# Fitting a nanobody to a D-alanyl carrier protein

This site on the D-alanyl carrier protein of *Dellaglioa algida* poses a mixed chemical problem. Its helices expose greasy side chains right beside amides and acids, so a binder must cover the hydrophobic surface without stranding polar groups that give up their water.

Target sequence: MNTKDKVLEILENTTDSAEVRNNLDINIFDEGLLDSMGSIQLILELQNELGIDIPISEFERSEWATPNLIIAKVESMI

Starting nanobody: QVQLAESGGGLVQAGGSLRLSCAASGRTDIIQVMGWFRQAPGKERDFVAGITVAGEIKYYADSVKGRFTITRDNYKNTLYLQMDSLKPEDTAVYYCKGLLKDEETRKFSKVWGQGTLVTVSS

The predicted pose of the binder on its target:
């Protein structure tokens, strides 16, 4: 499974929403698919499943707001 | 199944302190993140603080930073919120929330407590 597919699987699981696969530009915070606590779980899953280091203290919603942004961010860290 | 039970709410004067507890029971091994939310009358439920089970990394809403402290007792499976320097705007029903991941089934789920009322009088 490639990085994009893994990120989308993690997003679908942590948001409990298939919409993240149907609209890769959906704003997951504005649409209420993820709250502040869910964001922490998303970061943990990305780190654990993909072996990347995401400084949780540097998390900014604008950089992590859509599936496309998250995929691009994660791919830059591999 | 995981169940969360809050306690420790009550009436307190502005400037005072209060400690909330959230006891987790059942399949507590699958809890990844625990946290507190609050809902004032007529408002949406707002994030207060969260803590990861692994690593105990803590997060706070800006409105409570420096005044509230989240901790967790892994032995007792109990989450705490120490609230100091309380203000009337902290008046709300406080809810405990857990985010769960069952590694065997790979299923994610959420659980909420029943809520405990905190009233801060001026």
């Amino acid at each position: 499974m490639n990085t994009k597919d893994k990120v989308l699987e993690i997003l679908e699981n942590t948001t409990d929403s298939a919409e993240v696969r149907n609209n890769l530009d959906i704003n997951i915070f504005d649409e209420g698919l993820l709250d502040s606590m869910g964001s922490i779980q998303l970061i943990l899953e990305l780190q654990n499943e993909l072996g990347i280091d995401i400084p949780i203290s540097e998390f900014e919603r604008s950089e992590w707001a859509t599936p496309n942004l998250i995929i691009a961010k994660v791919e830059s860290m591999i | 199944q995981v169940q969360l039970a809050e306690s420790g709410g009550g009436l307190v004067q502005a400037g005072g302190s209060l400690r909330l507890s959230c006891a987790a029971s059942g399949r507590t091994d699958i809890i990844q993140v625990m946290g507190w939310f609050r809902q004032a009358p007529g408002k949406e439920r707002d994030f207060v603080a969260g803590i990861t089970v692994a690593g105990e990394i803590k997060y706070y809403a800006d409105s409570v930073k420096g005044r509230f402290t989240i901790t967790r007792d892994n032995y007792k499976n109990t989450l705490y919120l120490q609230m100091d320097s309380l203000k009337p705007e902290d008046t709300a029903v406080y809810y405990c929330k857990g985010l769960l991941k069952d590694e065997e089934t790979r299923k994610f789920s959420k659980v909420w407590g029943q809520g405990t009322l905190v009233t801060v009088s001026s």

All structures and outcomes here, including every statement about binding, are computed rather than measured. Numbering runs sequentially along each chain, not by an antibody scheme. Each variant is built from, and compared with, the running best.

## 1. Positions 59, 99 and 108

The nanobody changes tyrosine 59 to leucine, leucine 99 to lysine and phenylalanine 108 to alanine. On the target, Tyr59 touches Ile40, Leu99 touches Met37 and Gln41, and Phe108 covers Asn13, Thr14, Gln41 and Glu45.

The predicted effect is neutral, so the starting design stays. Leu59 adds target Ser36 and Lys99 adds Gly38, while Ala108 keeps only Asn13. Gains and losses may cancel.

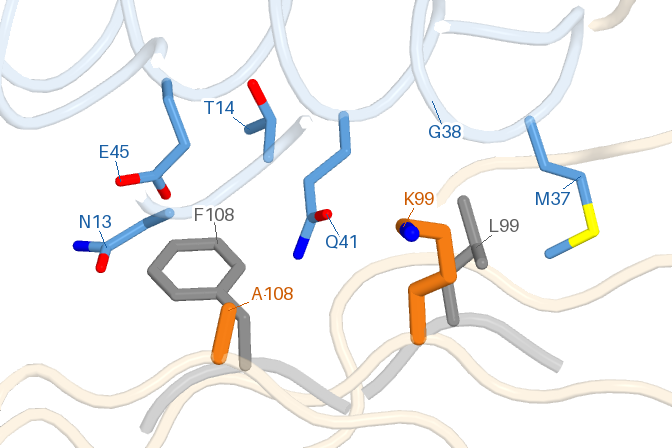
Leucine 99 to lysine and phenylalanine 108 to alanine near target Met37, Gln41 and Asn13, with old side chains gray, new ones orange and target residues blue. The close-ups each come from a single predicted structure, whose polar contacts are dashed; a bond that most other predictions lack is treated as absent in the text.

## 2. Positions 33 and 59

Valine 33 to isoleucine, in CDR1, comes with tyrosine 59 to tryptophan, in CDR2. Val33 rests against target Met37, Ile40 and Gln41, and Tyr59 against Ile40.

Here the predicted effect is positive, and both changes carry forward. Ile33 keeps the same partners. Trp59 spreads over target Ser36, Met37 and Ile40 and hydrogen-bonds to Ser36. An indole offers both a broad face and a donor, though this variant cannot apportion the credit.

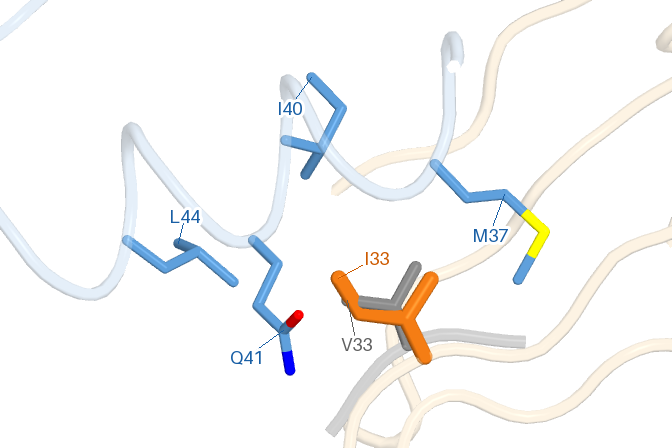
Valine 33 to isoleucine among target Met37, Ile40, Gln41 and Leu44.

## 3. Positions 57 and 100

The changes are isoleucine 57 to threonine and leucine 100 to arginine. Ile57 meets target Ile56, while Leu100 only grazes Gln41.

The predicted effect is negative, and both are dropped. The new residues keep those partners, so the contacts explain little. Smaller, more polar threonine may cover the target's isoleucine less well.

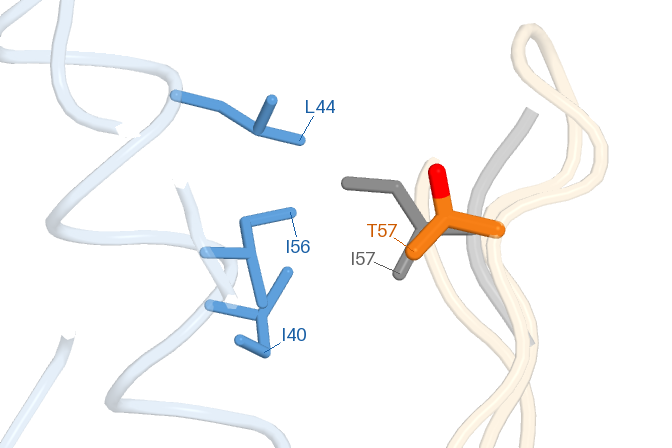
Isoleucine 57 to threonine near target Ile40, Leu44 and Ile56.

## 4. Position 59

Changing tryptophan 59 to methionine replaces the ring that covers target Ser36, Met37 and Ile40 and hydrogen-bonds to Ser36.

Trp59 stays, because the predicted effect is negative. Methionine touches target Ser36, Ile40 and Ile56, but loses Met37 and the hydrogen bond. A flexible nonpolar chain apparently cannot do all that the indole does.

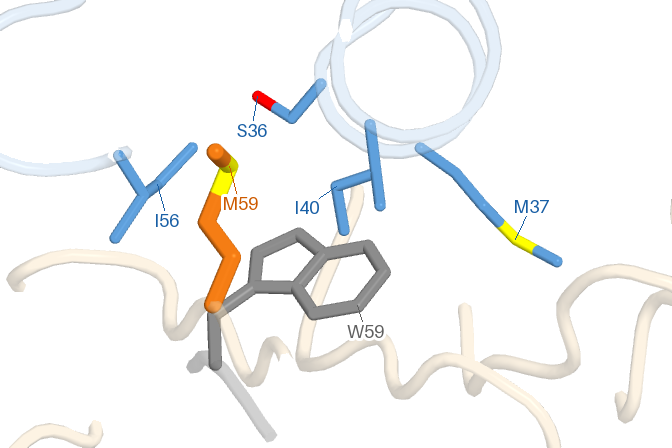
Tryptophan 59 to methionine beside target Ser36, Met37, Ile40 and Ile56.

## 5. Position 108

Next comes phenylalanine 108 to isoleucine, in CDR3. In the running best, the ring lies against target Asn13, Gln41 and Glu45.

This change has a positive predicted effect and is kept. Ile108 touches target Asn13, Thr14 and Gln41, and its backbone hydrogen-bonds to that of Asn13. The compact side chain may let the main chains approach, outweighing the loss of the binder's hydrogen bonds from Gln32 to target Gln41 and Glu45.

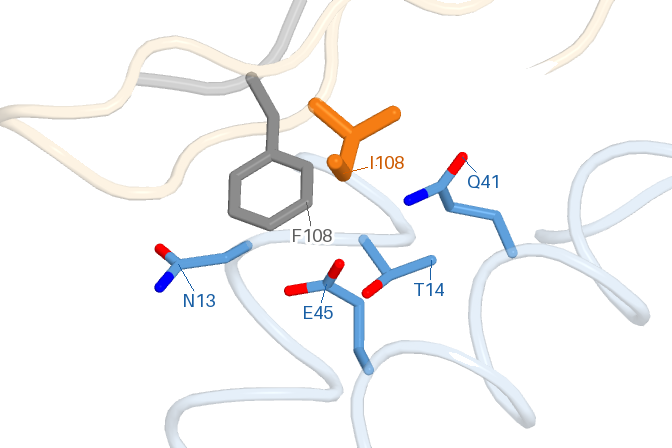
Phenylalanine 108 to isoleucine near target Asn13, Thr14, Gln41 and Glu45.

## 6. Positions 30, 57 and 106

This variant combines isoleucine 30 to glutamate, isoleucine 57 to phenylalanine and arginine 106 to lysine. Ile30 has no lasting target partner, Ile57 touches target Ile56, and Arg106 forms a salt bridge with Glu49.

Their joint predicted effect is positive, so all three enter the running best. Phe57 spans target Ile40 and Ile56, Lys106 keeps the bridge while also lying against Glu49, and Glu30 remains unengaged. Fuller coverage is a plausible reason, but no change is isolated.

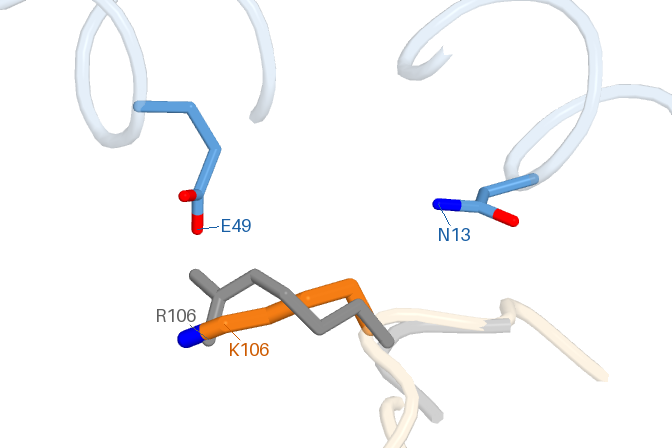
Arginine 106 to lysine near target Asn13 and Glu49.

## 7. Positions 33 and 108

Isoleucine 33 to tryptophan accompanies isoleucine 108 to glycine. Ile33 now sits among target Met37, Ile40, Gln41 and Leu44. Ile108 bonds to the Asn13 backbone and touches Asn13, Thr14, Gln41 and Glu45.

The predicted effect is strongly negative, and neither is kept. No reliable docking arrangement emerges, so there are no contacts to read. Tryptophan may crowd its site, and glycine may loosen CDR3.

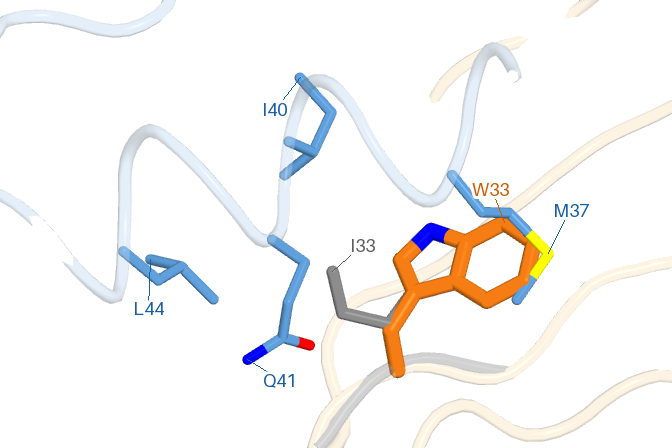
Isoleucine 33 to tryptophan, overlaid on the earlier design's pose, with target Met37, Ile40, Gln41 and Leu44.

## 8. Positions 33, 99 and 105

The changes are isoleucine 33 to threonine, leucine 99 to aspartate and threonine 105 to histidine. Ile33 and Leu99 both touch target Met37 and Gln41, with Ile33 also reaching Ile40 and Leu44. Thr105 brushes Asn13.

A large negative effect is predicted, leaving the running best in place. Thr33 only skims the target, His105 finds no stable partner, and Asp99 sits near the target's Asp35. Thinner hydrophobic contact and repulsion between acids probably both contribute.

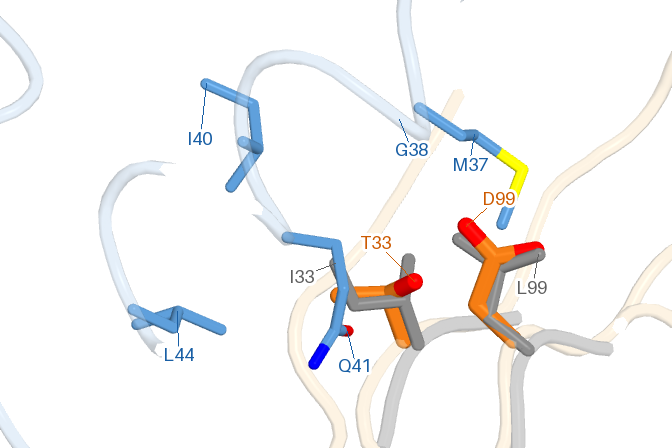
Isoleucine 33 to threonine and leucine 99 to aspartate near target Met37, Ile40, Gln41 and Leu44.

## 9. Position 97

Changing lysine 97 to histidine alters a CDR3 residue that touches target Met37 and forms a salt bridge with Asp35.

The predicted effect is negative, and lysine stays. Histidine keeps Met37 but loses the bridge, and the binder's Phe37 also leaves Asp35. Being shorter and mostly uncharged at neutral pH, histidine is probably a poor partner for this acid.

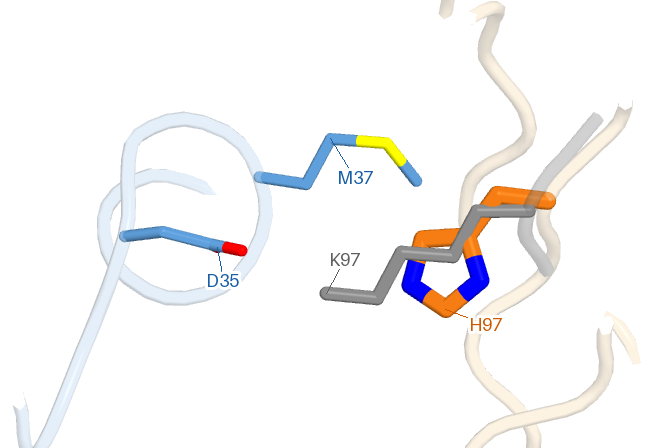
Lysine 97 to histidine beside target Asp35 and Met37.

## 10. Position 33

Changing isoleucine 33 to valine trims one carbon from the side chain that meets target Met37, Ile40, Gln41 and Leu44.

The predicted effect is strongly negative, so isoleucine remains. Valine keeps only Met37 and Ile40, and the nanobody shifts on the target. Since valine reached Gln41 in the starting design, the need for that extra carbon may depend on the changes adopted since.

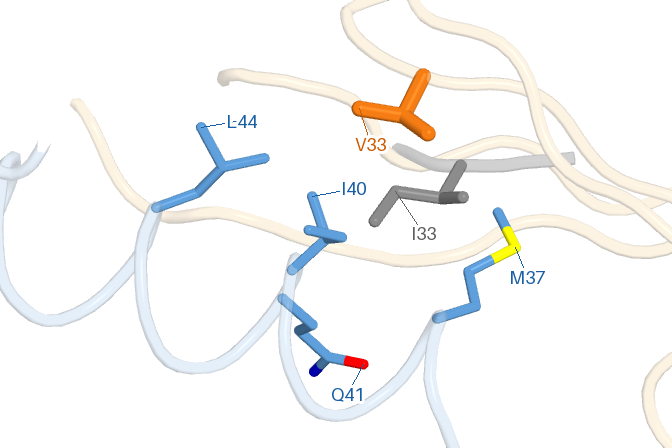
Isoleucine 33 to valine among target Met37, Ile40, Gln41 and Leu44.

## 11. Position 52

In CDR2, the change is threonine 52 to arginine. The threonine makes only glancing contact with target Ile40 and Leu44.

With a neutral predicted effect, it is not adopted. Arginine lies against Leu44 but forms no salt bridge, suggesting that this position has room yet little use for the charge.

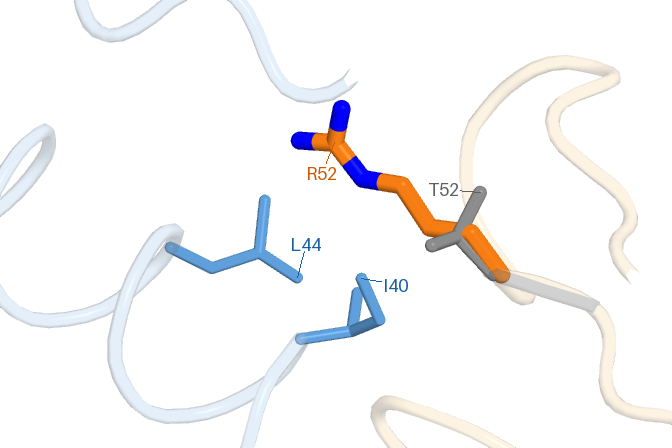
Threonine 52 to arginine near target Ile40 and Leu44.

## 12. Position 97

The change is lysine 97 to tyrosine, again at the partner of target Asp35 and Met37.

This time the predicted effect is negative and large, and lysine is retained. Tyrosine touches Met37 without bridging to Asp35, while the binder's Phe37 loses Asp35 and its Leu99 loses Gln41. As with histidine, the missing charge likely matters, and the larger ring may also disturb its neighbors.

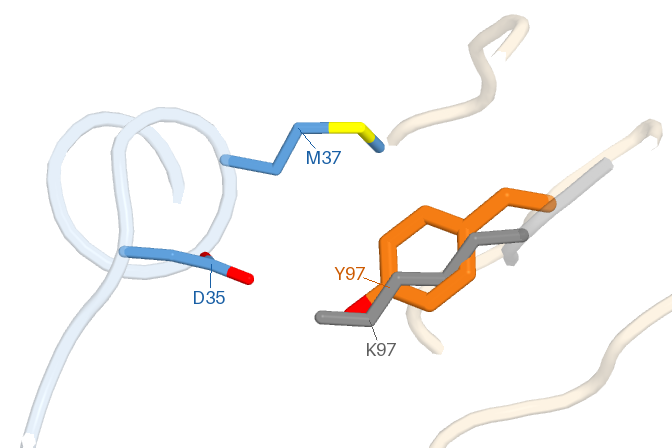
Lysine 97 to tyrosine beside target Asp35 and Met37.

## 13. Position 99

Changing leucine 99 to phenylalanine enlarges a CDR3 side chain resting on target Met37 and Gln41.

Leucine stays, as the predicted effect is strongly negative. Phe99 keeps both partners and adds Gly38, but the binder's Ile33 loses target Leu44 and Trp59 loses its hydrogen bond to Ser36. The rigid ring may gain local contact by unsettling the wider fit.

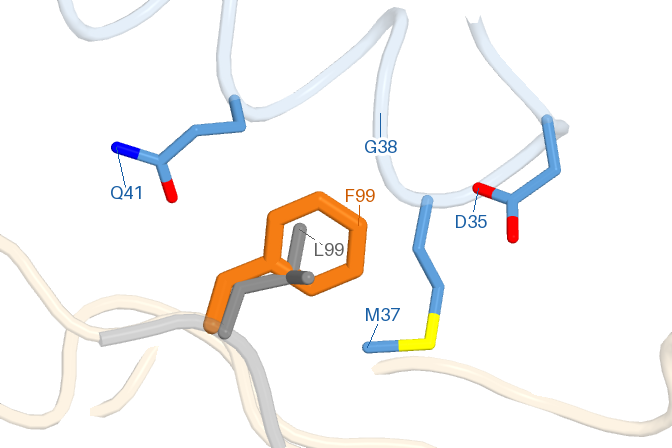
Leucine 99 to phenylalanine near target Asp35, Met37, Gly38 and Gln41.

## 14. Position 33

Changing isoleucine 33 to glutamate puts an acid in place of the side chain touching target Met37, Ile40, Gln41 and Leu44.

The predicted effect is sharply negative, and the change is discarded. The nanobody repositions, Glu33 lands against target Ile56, and the binder's Lys101 and Lys106 lose their bridges to Glu49. Burying a carboxylate in the original greasy site is presumably too costly.

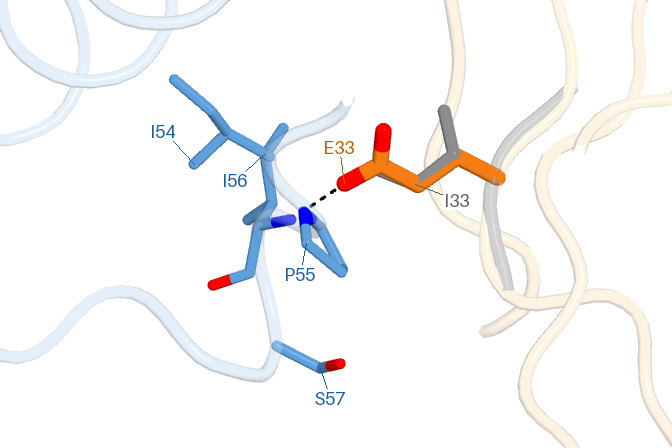
Isoleucine 33 to glutamate, with the earlier binder overlaid on this variant's pose, near target Ile54, Pro55, Ile56 and Ser57.

## 15. Position 98

Next is glycine 98 to histidine, at a CDR3 position only lightly in touch with target Met37.

The predicted effect is neutral, and glycine stays. Histidine makes the same marginal contact, so its ring probably points away from the interface. The binder's Phe57 loses target Ile40 without evident cost.

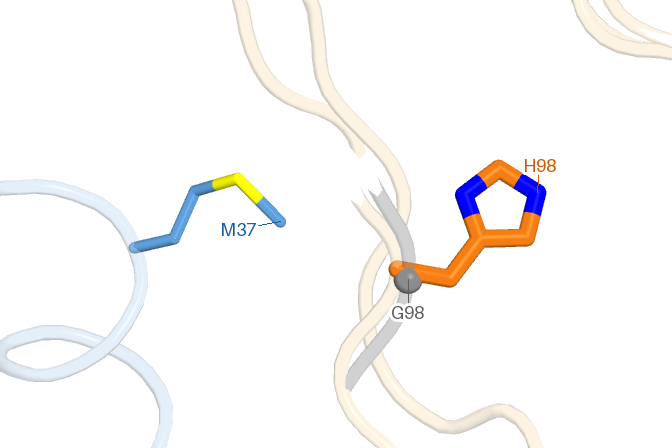
Glycine 98 to histidine near target Met37.

## 16. Position 108

Changing isoleucine 108 to phenylalanine restores the starting residue. Ile108 touches target Asn13, Thr14, Gln41 and Glu45 and makes the backbone bond to Asn13.

A strongly negative effect is predicted, so Ile108 remains. The ring reaches the same partners, but the backbone bond disappears, as does the bridge from the binder's Lys106 to target Glu49. As in variant 5, isoleucine seems to seat CDR3 better.

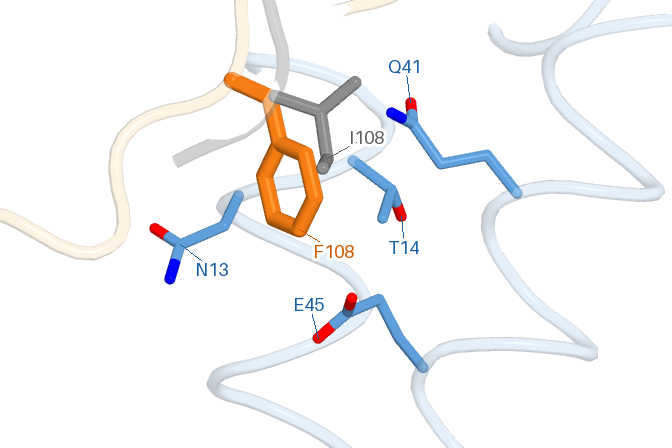
Isoleucine 108 to phenylalanine near target Asn13, Thr14, Gln41 and Glu45.

## 17. Positions 56, 59 and 106

This variant joins glutamate 56 to aspartate, tryptophan 59 to tyrosine and lysine 106 to arginine. Glu56 grazes target Leu44, Trp59 bonds to Ser36 while covering Met37 and Ile40, and Lys106 bridges to Glu49.

Together they have a large negative predicted effect, and none is kept. Asp56 loses touch with the target, Tyr59 covers its patch without the hydrogen bond, and Arg106 meets Glu49 without a salt bridge. Arginine made that bridge in earlier designs, so its loss probably reflects context.

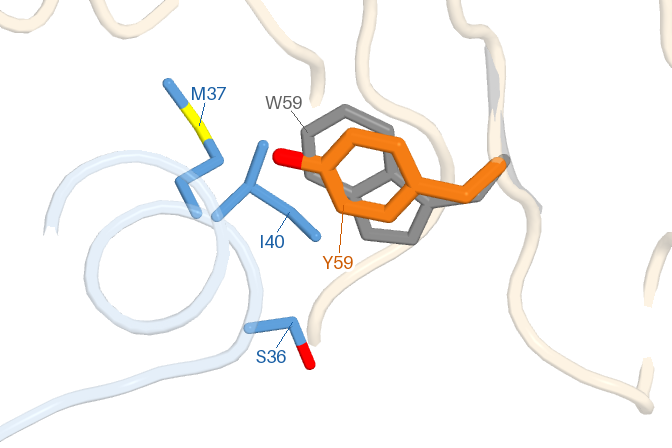
Tryptophan 59 to tyrosine beside target Ser36, Met37 and Ile40.

## 18. Positions 33, 107 and 108

The changes are isoleucine 33 to tryptophan, lysine 107 to serine and isoleucine 108 to leucine. Ile33 occupies the target's Met37, Ile40, Gln41 and Leu44 patch, Lys107 brushes Asn13, and Ile108 bonds to Asn13 while touching Thr14, Gln41 and Glu45.

The predicted effect is strongly negative, and the running best stands. No trustworthy arrangement of the complex emerges. Trp33, shared with variant 7, is the natural suspect, but both variants also alter position 108.

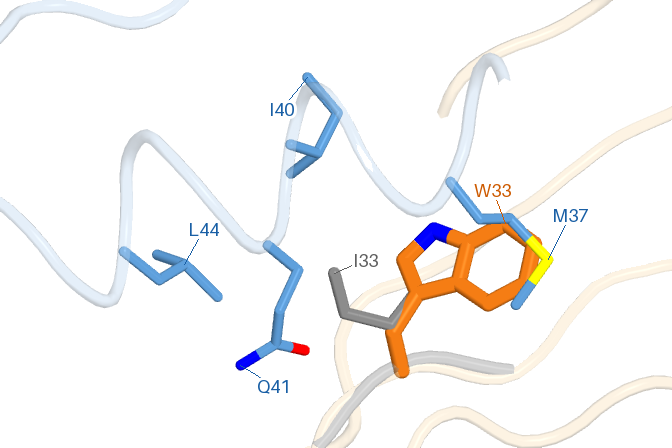
Isoleucine 33 to tryptophan, superimposed on the earlier design's pose, with target Met37, Ile40, Gln41 and Leu44.

## The resulting design

Variant 6 is the overall best, with a confidently modelled interface and a large predicted improvement over the start. It carries Glu30, Ile33, Phe57, Trp59, Lys106 and Ile108.

Final nanobody: QVQLAESGGGLVQAGGSLRLSCAASGRTDEIQIMGWFRQAPGKERDFVAGITVAGEFKWYADSVKGRFTITRDNYKNTLYLQMDSLKPEDTAVYYCKGLLKDEETKKISKVWGQGTLVTVSS

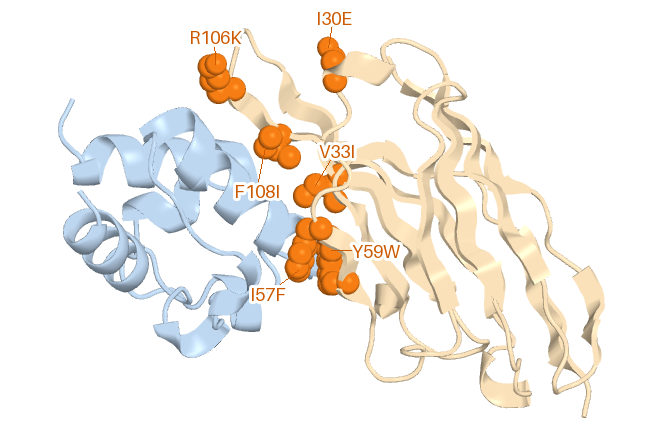
The final complex, with the target pale blue, the binder pale orange and side chains that differ from the start as orange spheres.

## What this target wants

The predictions favor closely fitted hydrophobic side chains over the target's Met37, Ile40 and Leu44. The binder supplies isoleucine at 33 and leucine at 99, supported by framework Phe37 and Phe47. Tryptophan at 59 adds a hydrogen bond to target Ser36. Phenylalanine at 57 covers target Ile40 and Ile56, though its own contribution is not isolated.

Around this center, the predictions favor positive charges facing the target's acids: Lys97 for Asp35, Lys101 for Glu45 and Glu49, and Lys106 for Glu49. Isoleucine at 108 is preferred to phenylalanine, probably because it permits the backbone bond to target Asn13.

The models argue against shrinking or charging binder position 33, removing the charge at 97, or placing phenylalanine at 99. Tryptophan at 33 and aspartate at 99 are also suspect, though seen only alongside other changes. The substitutions tried at 52 and 98 offer no predicted gain.